Designing a Minibinder for Molybdopterin-Guanine Dinucleotide Biosynthesis Protein A

An exposed strand edge poses a double chemical problem: a partner must match its backbone hydrogen-bonding groups while fitting the mixed polar and nonpolar side chains around it. Such an edge lies beside a helix in the target, molybdopterin-guanine dinucleotide biosynthesis protein A from Armatimonas. All structures here are computed, and every effect on binding is judged from those models rather than measured.

Target sequence: MKIAILAGGKSSRFGRDKAEIFLPLVVEACRPAGLPIVVVGRTSLSSITSDVTFLPDALPGQGPLGGIVTLFREVSEPVLLLACDLPDLRYDAIAWLLETWQAHSEESGLVVARTDEGNICLEPLFAIYTPACLELAEDMLRGGKRSMHHLLERMGVAKILLPDSMIPQLRNVNTPDPP

Starting binder sequence: MKKYKIKDIIYIYENGKLIGLLIQTDKGFLKFPNIDAPDDPEEAKKYLESKKDTFLKEVEERLNQ

The two are predicted to dock like this:
Amino acid sequence: MKIAILAGGKSSRFGRDKAEIFLPLVVEACRPAGLPIVVVGRTSLSSITSDVTFLPDALPGQGPLGGIVTLFREVSEPVLLLACDLPDLRYDAIAWLLETWQAHSEESGLVVARTDEGNICLEPLFAIYTPACLELAEDMLRGGKRSMHHLLERMGVAKILLPDSMIPQLRNVNTPDPP
Amino acid sequence: MKKYKIKDIIYIYENGKLIGLLIQTDKGFLKFPNIDAPDDPEEAKKYLESKKDTFLKEVEERLNQ
Repeated sequence: MKIAILAGGKSSRFGRDKAEIFLPLVVEACRPAGLPIVVVGRTSLSSITSDVTFLPDALPGQGPLGGIVTLFREVSEPVLLLACDLPDLRYDAIAWLLETWQAHSEESGLVVARTDEGNICLEPLFAIYTPACLELAEDMLRGGKRSMHHLLERMGVAKILLPDSMIPQLRNVNTPDPP
Repeated sequence: MKKYKIKDIIYIYENGKLIGLLIQTDKGFLKFPNIDAPDDPEEAKKYLESKKDTFLKEVEERLNQ
């Protein structure tokens, strides 16, 4: 099993490369797992000099789905997939997902869900994907479809509820700052 | 006819053990805490399948109150 962080994308809302700020935080949260870490969509990062494999984006402009195709063309094992803009992520959430995957290791994947005002929200970029997704993802791209929710539906992944105590760890950069 | 639609079934784990389900319907959420599922993942899956109709009946009863 590997950990993969999607760090594709060219625009920065702050006039700075967003990945230079947040990717090191996410990488450090992952290190206690002792698993190989792959960063997808970049060739390097000045603040990360070792212990990470960089995988350039083979399908620029296709969003996270392009990153998944890029990844699974090179990786033939289950992957814990993360967004790069999770500055509050801690290892305990990663460990929880990895431990729960053991109970679902024969599934096509495992996606985390949380509740929001009476609705279920899936977290496609805090999830476990298996190589089975590659053919589905490539077929979706040929059909001009890019929805990660559609990919998860086609895969038929198991869904698990995120503990309430871990909800703050999934806050991303695009969320407005607290007062 | 049923007065609801089941949209999703979500698993609840604590310390690596399946302890409950969250069932999403078009009428709201129903939480089934403290289910007595086996610790072994394959047996837990069999348990859930064997209890499927029981859970569906409970959903219907709660939503029709």

The binder has 65 residues, so every higher residue number belongs to the target. At the start, the binder's first strand pairs with the target's edge through backbone hydrogen bonds from Tyr11 to Lys159 and Leu161. Ile10 and Phe29 lie against the strands and loop around target Ile120, while Tyr13 faces the helix carrying Thr100, Ala103 and His104. Each mutant is made from, and compared with, the running best, initially this starting design.

1. Ile10Val + Asn15Arg + Phe29Tyr + Pro41Gly leaves computed binding about the same. The shorter Val10 no longer reaches target Ala113, Gly41 gives up proline's contact with Ala103, and Tyr29 touches Thr115 and Gly118 but not Asn119 or Ile120. Arg15, like the asparagine, only grazes Glu99. A neutral total may conceal opposing effects, and the starting design remains the running best.

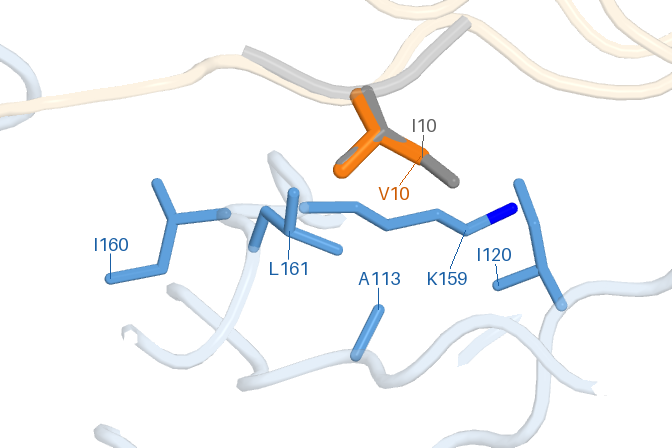
Ile10Val beside target Ala113, Ile120, Lys159, Ile160 and Leu161, with the old side chain gray, the new one orange and target residues blue. In every panel, a dashed line is a polar contact in that particular model; the discussion ignores those that don't recur across predictions.

2. Phe29Tyr alone is expected to help. The ring on the binder's third strand keeps its contacts with target Thr115, Gly118 and Ile120, though not Asn119, and binder Leu22 now meets Ile120. Tyrosine may suit this partly polar patch because it retains the flat ring while adding a hydroxyl, although no new hydrogen bond appears. The other replacements in mutant 1 probably masked this benefit. Tyr29 is carried forward.

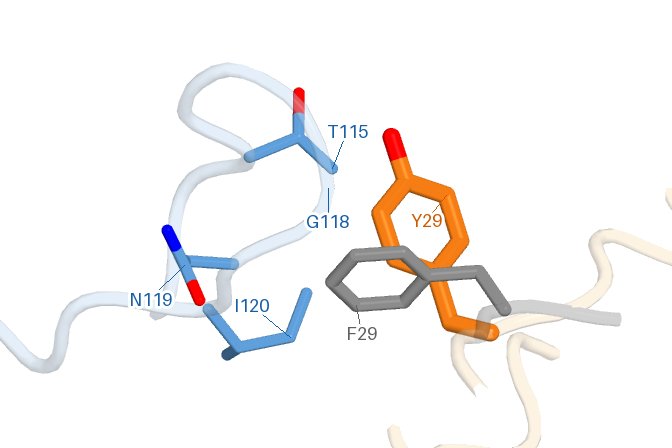
Phe29Tyr with target Thr115, Gly118, Asn119 and Ile120.

3. For Ile12Ala + Gln24Glu + Ile35Leu + Lys45Arg, the predicted effect is positive. Glu24, on the second strand, still rests against target Ile120, and its negative charge adds a salt bridge to Lys159. Ala12 reaches Leu161 despite its smaller size, although binder Leu22 loses that contact. Neither Leu35 nor Arg45 touches the target steadily. The salt bridge is a plausible contributor, but its share cannot be separated, and all four replacements enter the running best.

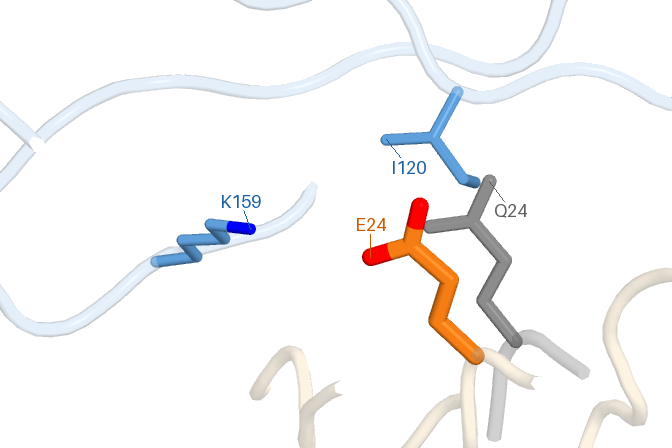
Gln24Glu with target Ile120 and Lys159.

4. Computed binding goes down with Ala12Ile + Glu24Gln + Tyr29Phe + Arg45Lys. These reversions remove the salt bridge from position 24 to target Lys159 and the contact between ring 29 and Thr115. Binder Tyr13 also loses a backbone hydrogen bond to Trp96, and Leu22 leaves Ile120. A new salt bridge from Lys45 to Glu106 apparently cannot compensate. The result agrees with mutants 2 and 3, and the reversions are discarded.

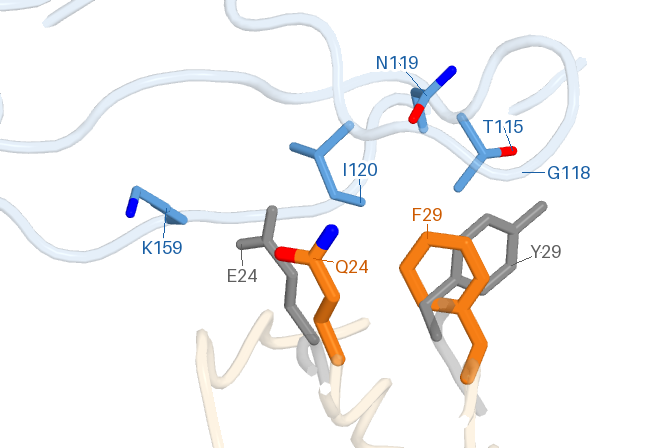
Tyr29Phe and Glu24Gln with target Thr115, Gly118, Asn119, Ile120 and Lys159.

5. Leu18Val is predicted to be severely damaging. Neither residue at this second-strand position has a steady target contact, yet the binder's first strand loses packing: Asp8 with Lys159, Ile10 with Ile120, and Tyr11 with His104. Meanwhile Leu22 gains contact with Leu161, and Lys31 forms a salt bridge to Asp164. The shorter, β-branched valine may alter the binder's internal packing and shift how its sheet meets the target. Leu18 stays.

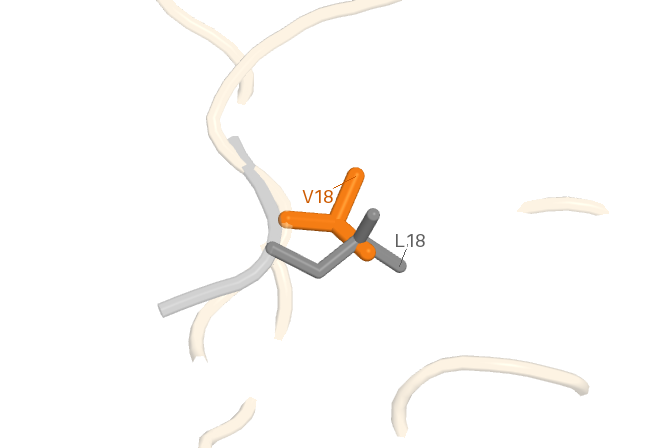
Leu18Val, with no target residue near enough to be drawn.

6. Ile6Phe + Asp8Ala + Leu48Ile is predicted to stabilize the complex. Ala8, on the first strand, still lies against target Lys159 but cannot make the aspartate's salt bridge, so that charge pair is evidently dispensable in this setting. Positions 6 and 48 stay clear of the target, while binder Arg45 gains a hydrogen bond to the backbone of Ala103. A small adjustment of the binder's helix could be responsible, though no single replacement can be credited. All three are kept.

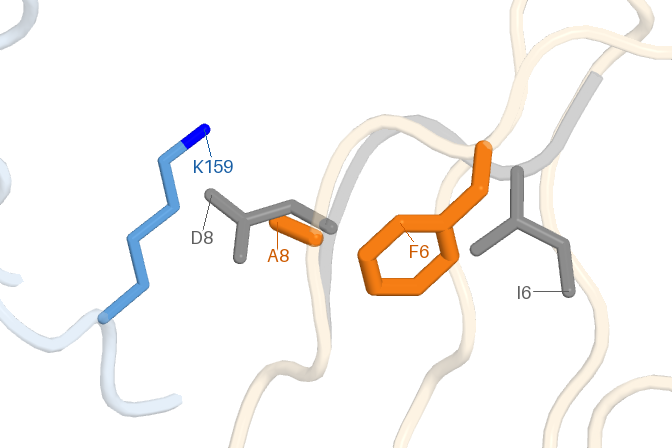
Asp8Ala and Ile6Phe, with target Lys159.

7. Tyr11Arg is expected to hurt. Arginine preserves the strand pairing, touches target Ile160, and trades ring packing on His104 for a hydrogen bond to it and a salt bridge to Glu107. However, binder Tyr13 loses its backbone hydrogen bond to Trp96 and its packing on Thr100 and Ala103. Exposed polar pairs must compete with water, and these probably repay too little for unsettling Tyr13. The running best keeps Tyr11.

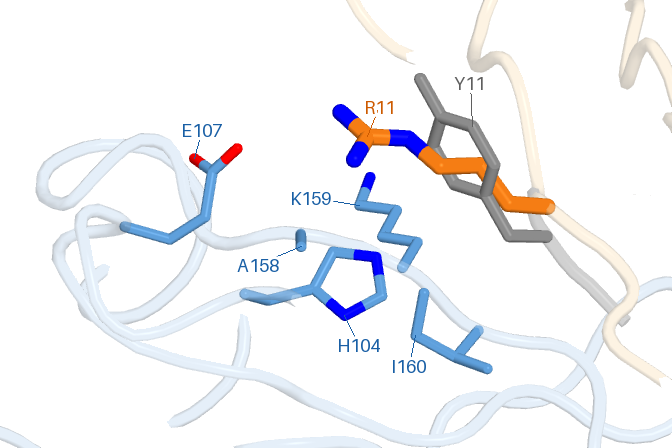
Tyr11Arg with target His104, Glu107, Ala158, Lys159 and Ile160.

8. The predicted effect of Ile10Tyr + Tyr11Val + Tyr29Leu is negative. Tyr10 reaches target Leu122 but abandons Ile160 and Leu161, suggesting that a long ring fits this hydrophobic patch less well than isoleucine. Val11 maintains the backbone pairing without touching His104, Leu29 misses Thr115, and binder Glu24 loses its salt bridge to Lys159. Any of these losses could contribute, and the mutant is set aside.

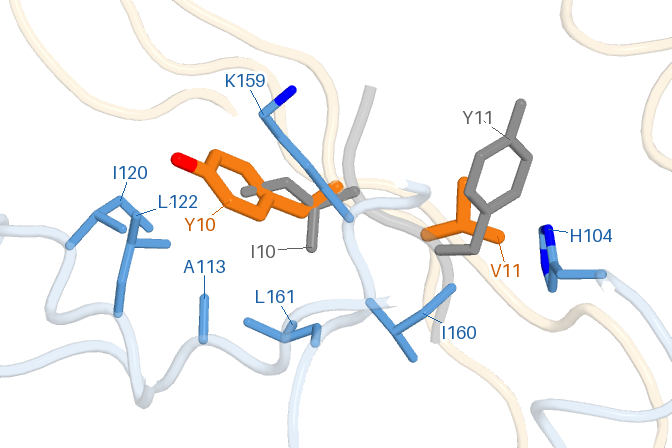
Ile10Tyr and Tyr11Val with target His104, Ala113, Ile120, Leu122, Lys159, Ile160 and Leu161.

9. With Gly16Ala + Glu24Pro + Pro41Lys, computed binding goes down sharply. Pro24 loses the glutamate's contacts with both target Ile120 and Lys159. Proline also lacks an amide hydrogen and restricts the backbone, so it may distort the second strand. Ala16 only brushes Glu99, as glycine did, and Lys41 sits more closely against Ala103. Elsewhere Tyr11 gains Ile160, but Tyr29 leaves Asn119, and the hydrogen bonds from Tyr13 to Trp96 and from Arg45 to Ala103 disappear. None of the three is retained.

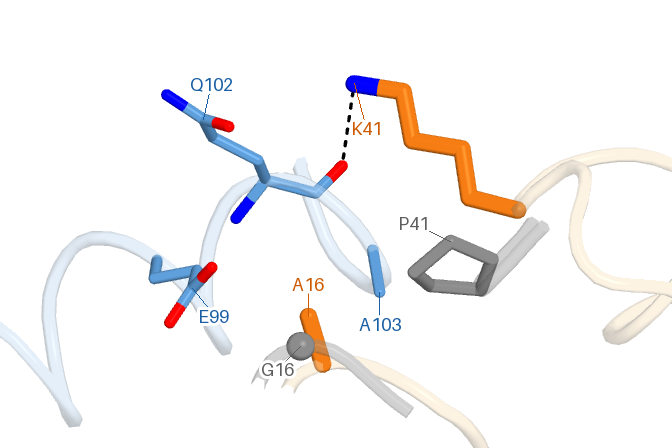
Pro41Lys and Gly16Ala with target Glu99, Gln102 and Ala103.

10. Tyr11His is predicted to destabilize the complex. The smaller ring still lies against target His104 and the strand pairing survives, but binder Tyr13 again loses its backbone hydrogen bond to Trp96. Since arginine has the same side effect, the tyrosine at position 11 may help to seat its neighbor against the target's helix. Tyr11 remains in place.

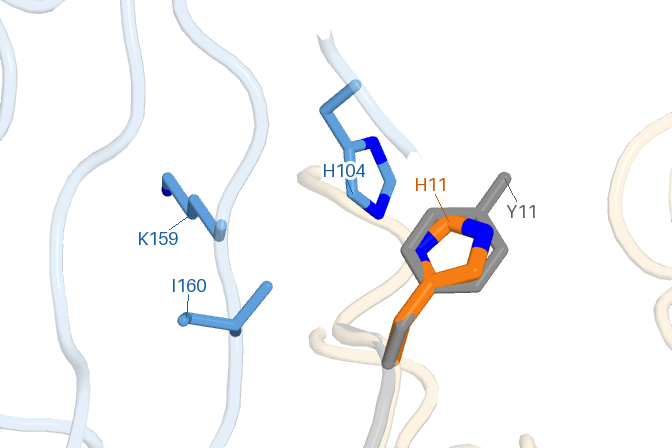
Tyr11His with target His104, Lys159 and Ile160.

11. Tyr13Phe is expected to hurt greatly. Removing the hydroxyl eliminates the hydrogen bond to target His104, and the ring also loses its packing on Ala103, His104 and Ile160. Only the Thr100 contact and the backbone hydrogen bond to Trp96 remain. The hydroxyl thus appears to hold the whole ring between the target's helix and strand. Tyr13 is retained.

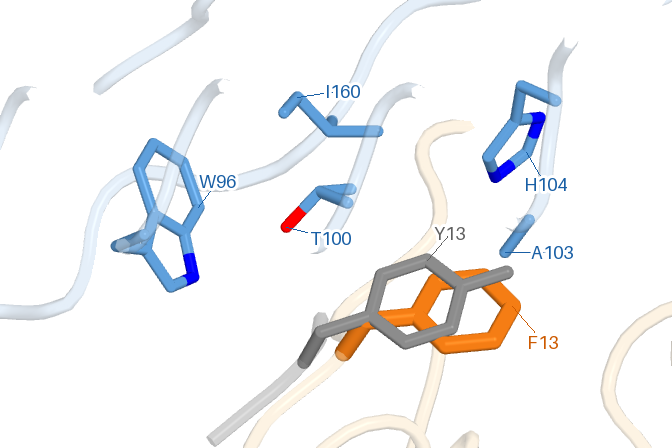
Tyr13Phe with target Trp96, Thr100, Ala103, His104 and Ile160.

12. Ala37Leu is predicted to be advantageous. This loop position has no steady target contact with either side chain, although binder Lys31 gains a salt bridge to Asp164. The same bridge appears in the much poorer mutant 5, so it is no guarantee of improvement. Leucine might firm up the binder's own packing, but the contacts leave the cause uncertain. Leu37 joins the running best.

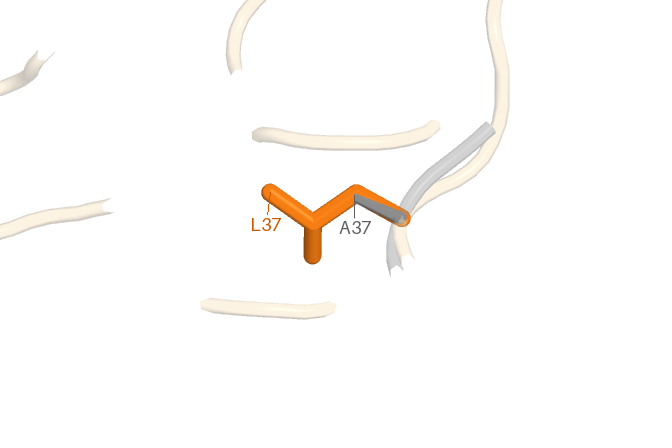
Ala37Leu, with no target residue close enough to be shown.

13. Ile9Val + Ala12Thr + Leu22Met + Arg45Glu has a strongly negative predicted effect. Glu45 makes a hydrogen bond to target His104, but loses arginine's bond to the Ala103 backbone and brings a negative charge near Glu107, where repulsion is likely. The more polar Thr12 scarcely meets Leu161. Met22 adds Thr115 to its contacts with Ile120 and Leu161, while position 9 still only skims Lys159. The binder's links from Tyr13 to Trp96, Tyr29 to Asn119 and Lys31 to Asp164 also vanish. The running best is unchanged.

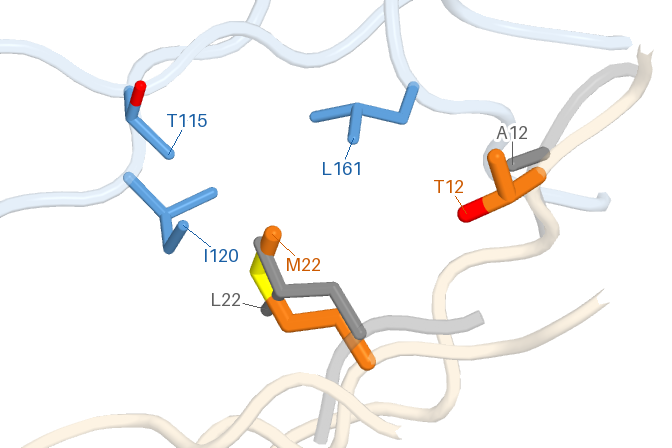
Leu22Met and Ala12Thr with target Thr115, Ile120 and Leu161.

14. Computed binding falls steeply for Ile10Trp + Tyr13Trp + Arg45Ser. The model gives no reliable placement of the binder, so new contacts cannot be assigned. Tryptophan may be too bulky for the patch that Ile10 occupies, and at position 13 it removes the hydroxyl that matters in mutant 11. Serine is probably too short to reach target Ala103 and His104 as Arg45 does. The set is rejected.

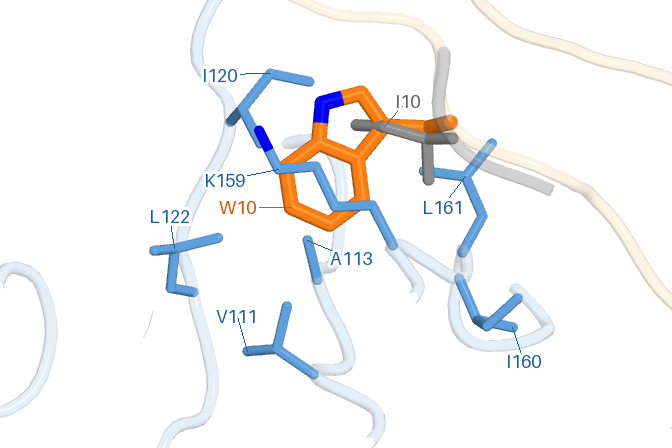
Ile10Trp with target Val111, Ala113, Ile120, Leu122, Lys159, Ile160 and Leu161.

15. Tyr11Val + Leu22Trp + Tyr29Thr is predicted to be highly damaging. Here too the binding arrangement is too uncertain to interpret. The replacements remove the rings that cover target His104 and the Thr115 to Ile120 patch, and put a bulky indole where leucine meets Ile120 and Leu161. Lost packing and crowding could both contribute. Nothing is carried forward.

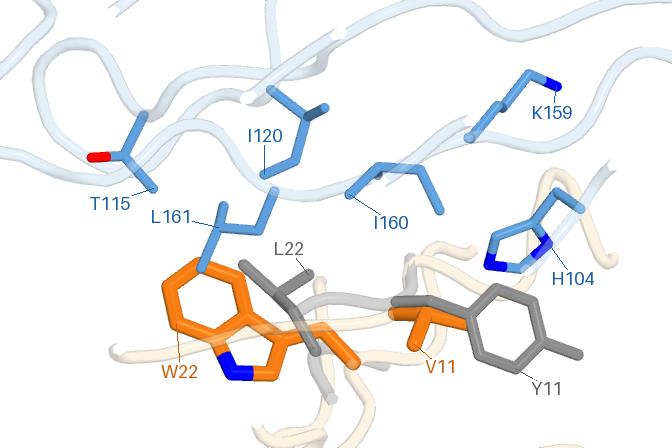
Tyr11Val and Leu22Trp with target His104, Thr115, Ile120, Lys159, Ile160 and Leu161.

16. Computed binding goes up with Asn15Lys + Leu30Val + Val59Ala. Lys15, in a loop, only grazes target Glu99, as asparagine did, and positions 30 and 59 make no steady contact. Attraction to the glutamate is conceivable, but no salt bridge forms, and the similarly charged Arg15 belongs to a mutant with no net gain. The contacts do not explain the improvement. This mutant becomes the running best.

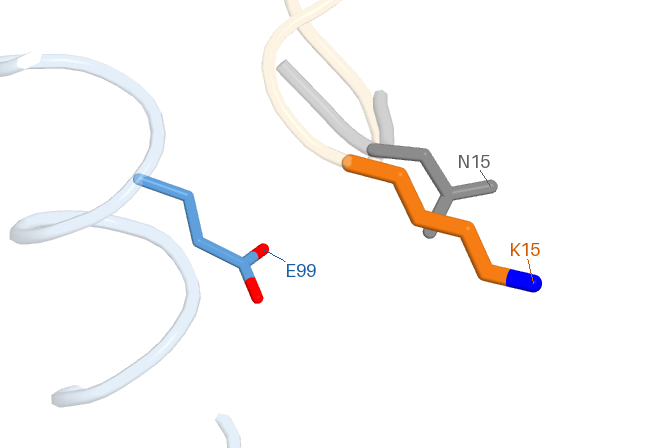
Asn15Lys with target Glu99.

17. Ile10Val + Ala12Val + Tyr29Phe + Glu58Ile is expected to hurt. Val10 loses target Ala113 and Ile120, consistent with its shorter reach. Val12 and Phe29 keep their predecessors' contacts, though Phe29 undoes the replacement favored in mutant 2, and Ile58 lies away from the interface. Binder Leu22 leaves Ile120 and Leu161, and Tyr13 loses its bond to Trp96. Thinner hydrophobic packing probably outweighs a new salt bridge from Arg45 to Glu107, and these replacements are dropped.

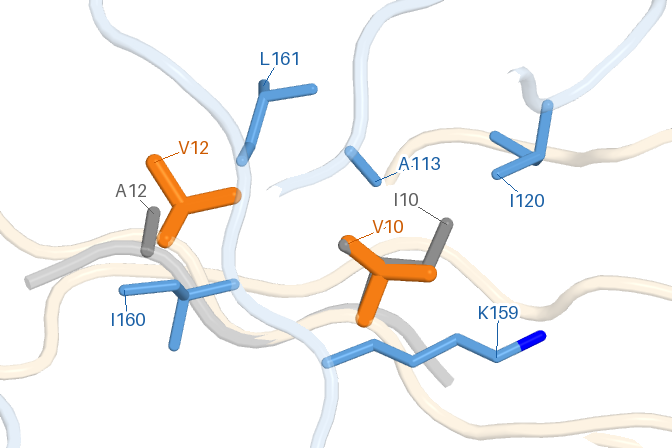
Ile10Val and Ala12Val with target Ala113, Ile120, Lys159, Ile160 and Leu161.

The best design overall is mutant 16, which accumulates the replacements of mutants 2, 3, 6, 12 and 16. Its predicted binding is far better than that of the starting design, and its interface is modelled with confidence.

Final binder sequence: MKKYKFKAIIYAYEKGKLIGLLIETDKGYVKFPNLDLPDDPEEARKYIESKKDTFLKEAEERLNQ

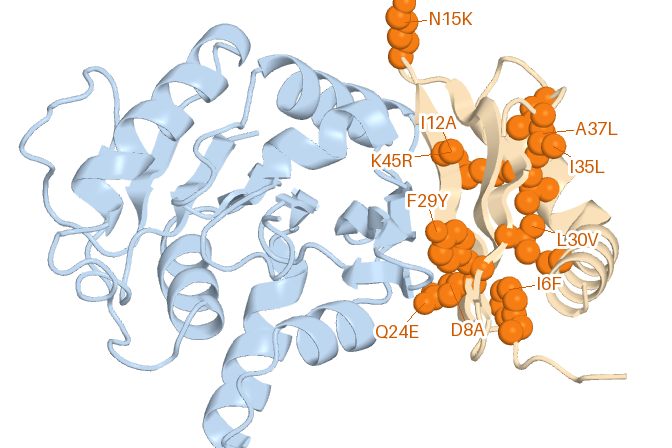
The whole final complex, with the target pale blue, the binder pale orange and the side chains that differ from the start shown as orange spheres.

For this target, the predictions favor a binder strand paired with Lys159 and Leu161 and flanked by well-fitted side chains. Toward the target's helix, they favor tyrosine at binder position 11, against His104, and especially at position 13, where the hydroxyl appears to secure the ring among Thr100, Ala103, His104 and Ile160. On the other side, they favor a third tyrosine at position 29, over Thr115 and the Gly118 loop. Each of these preferences rests on a single replacement.

Evidence from combined replacements points to medium-sized aliphatic residues, Ile10 and Leu22, for the patch around target Ile120 and Leu161, with a small Ala12 alongside. It also supports Glu24 against Ile120 and Arg45 reaching Ala103 and His104. Salt bridges are a weaker guide: several appear in poorer mutants, and the final model has one from Lys31 to Asp164 but none to Lys159. Away from the interface, the predictions favor leucine at both 18 and 37. They argue against losing the Tyr13 hydroxyl and, less directly, against large aromatic rings at position 10 or 22, proline in the second strand, and a negative charge near target Glu107.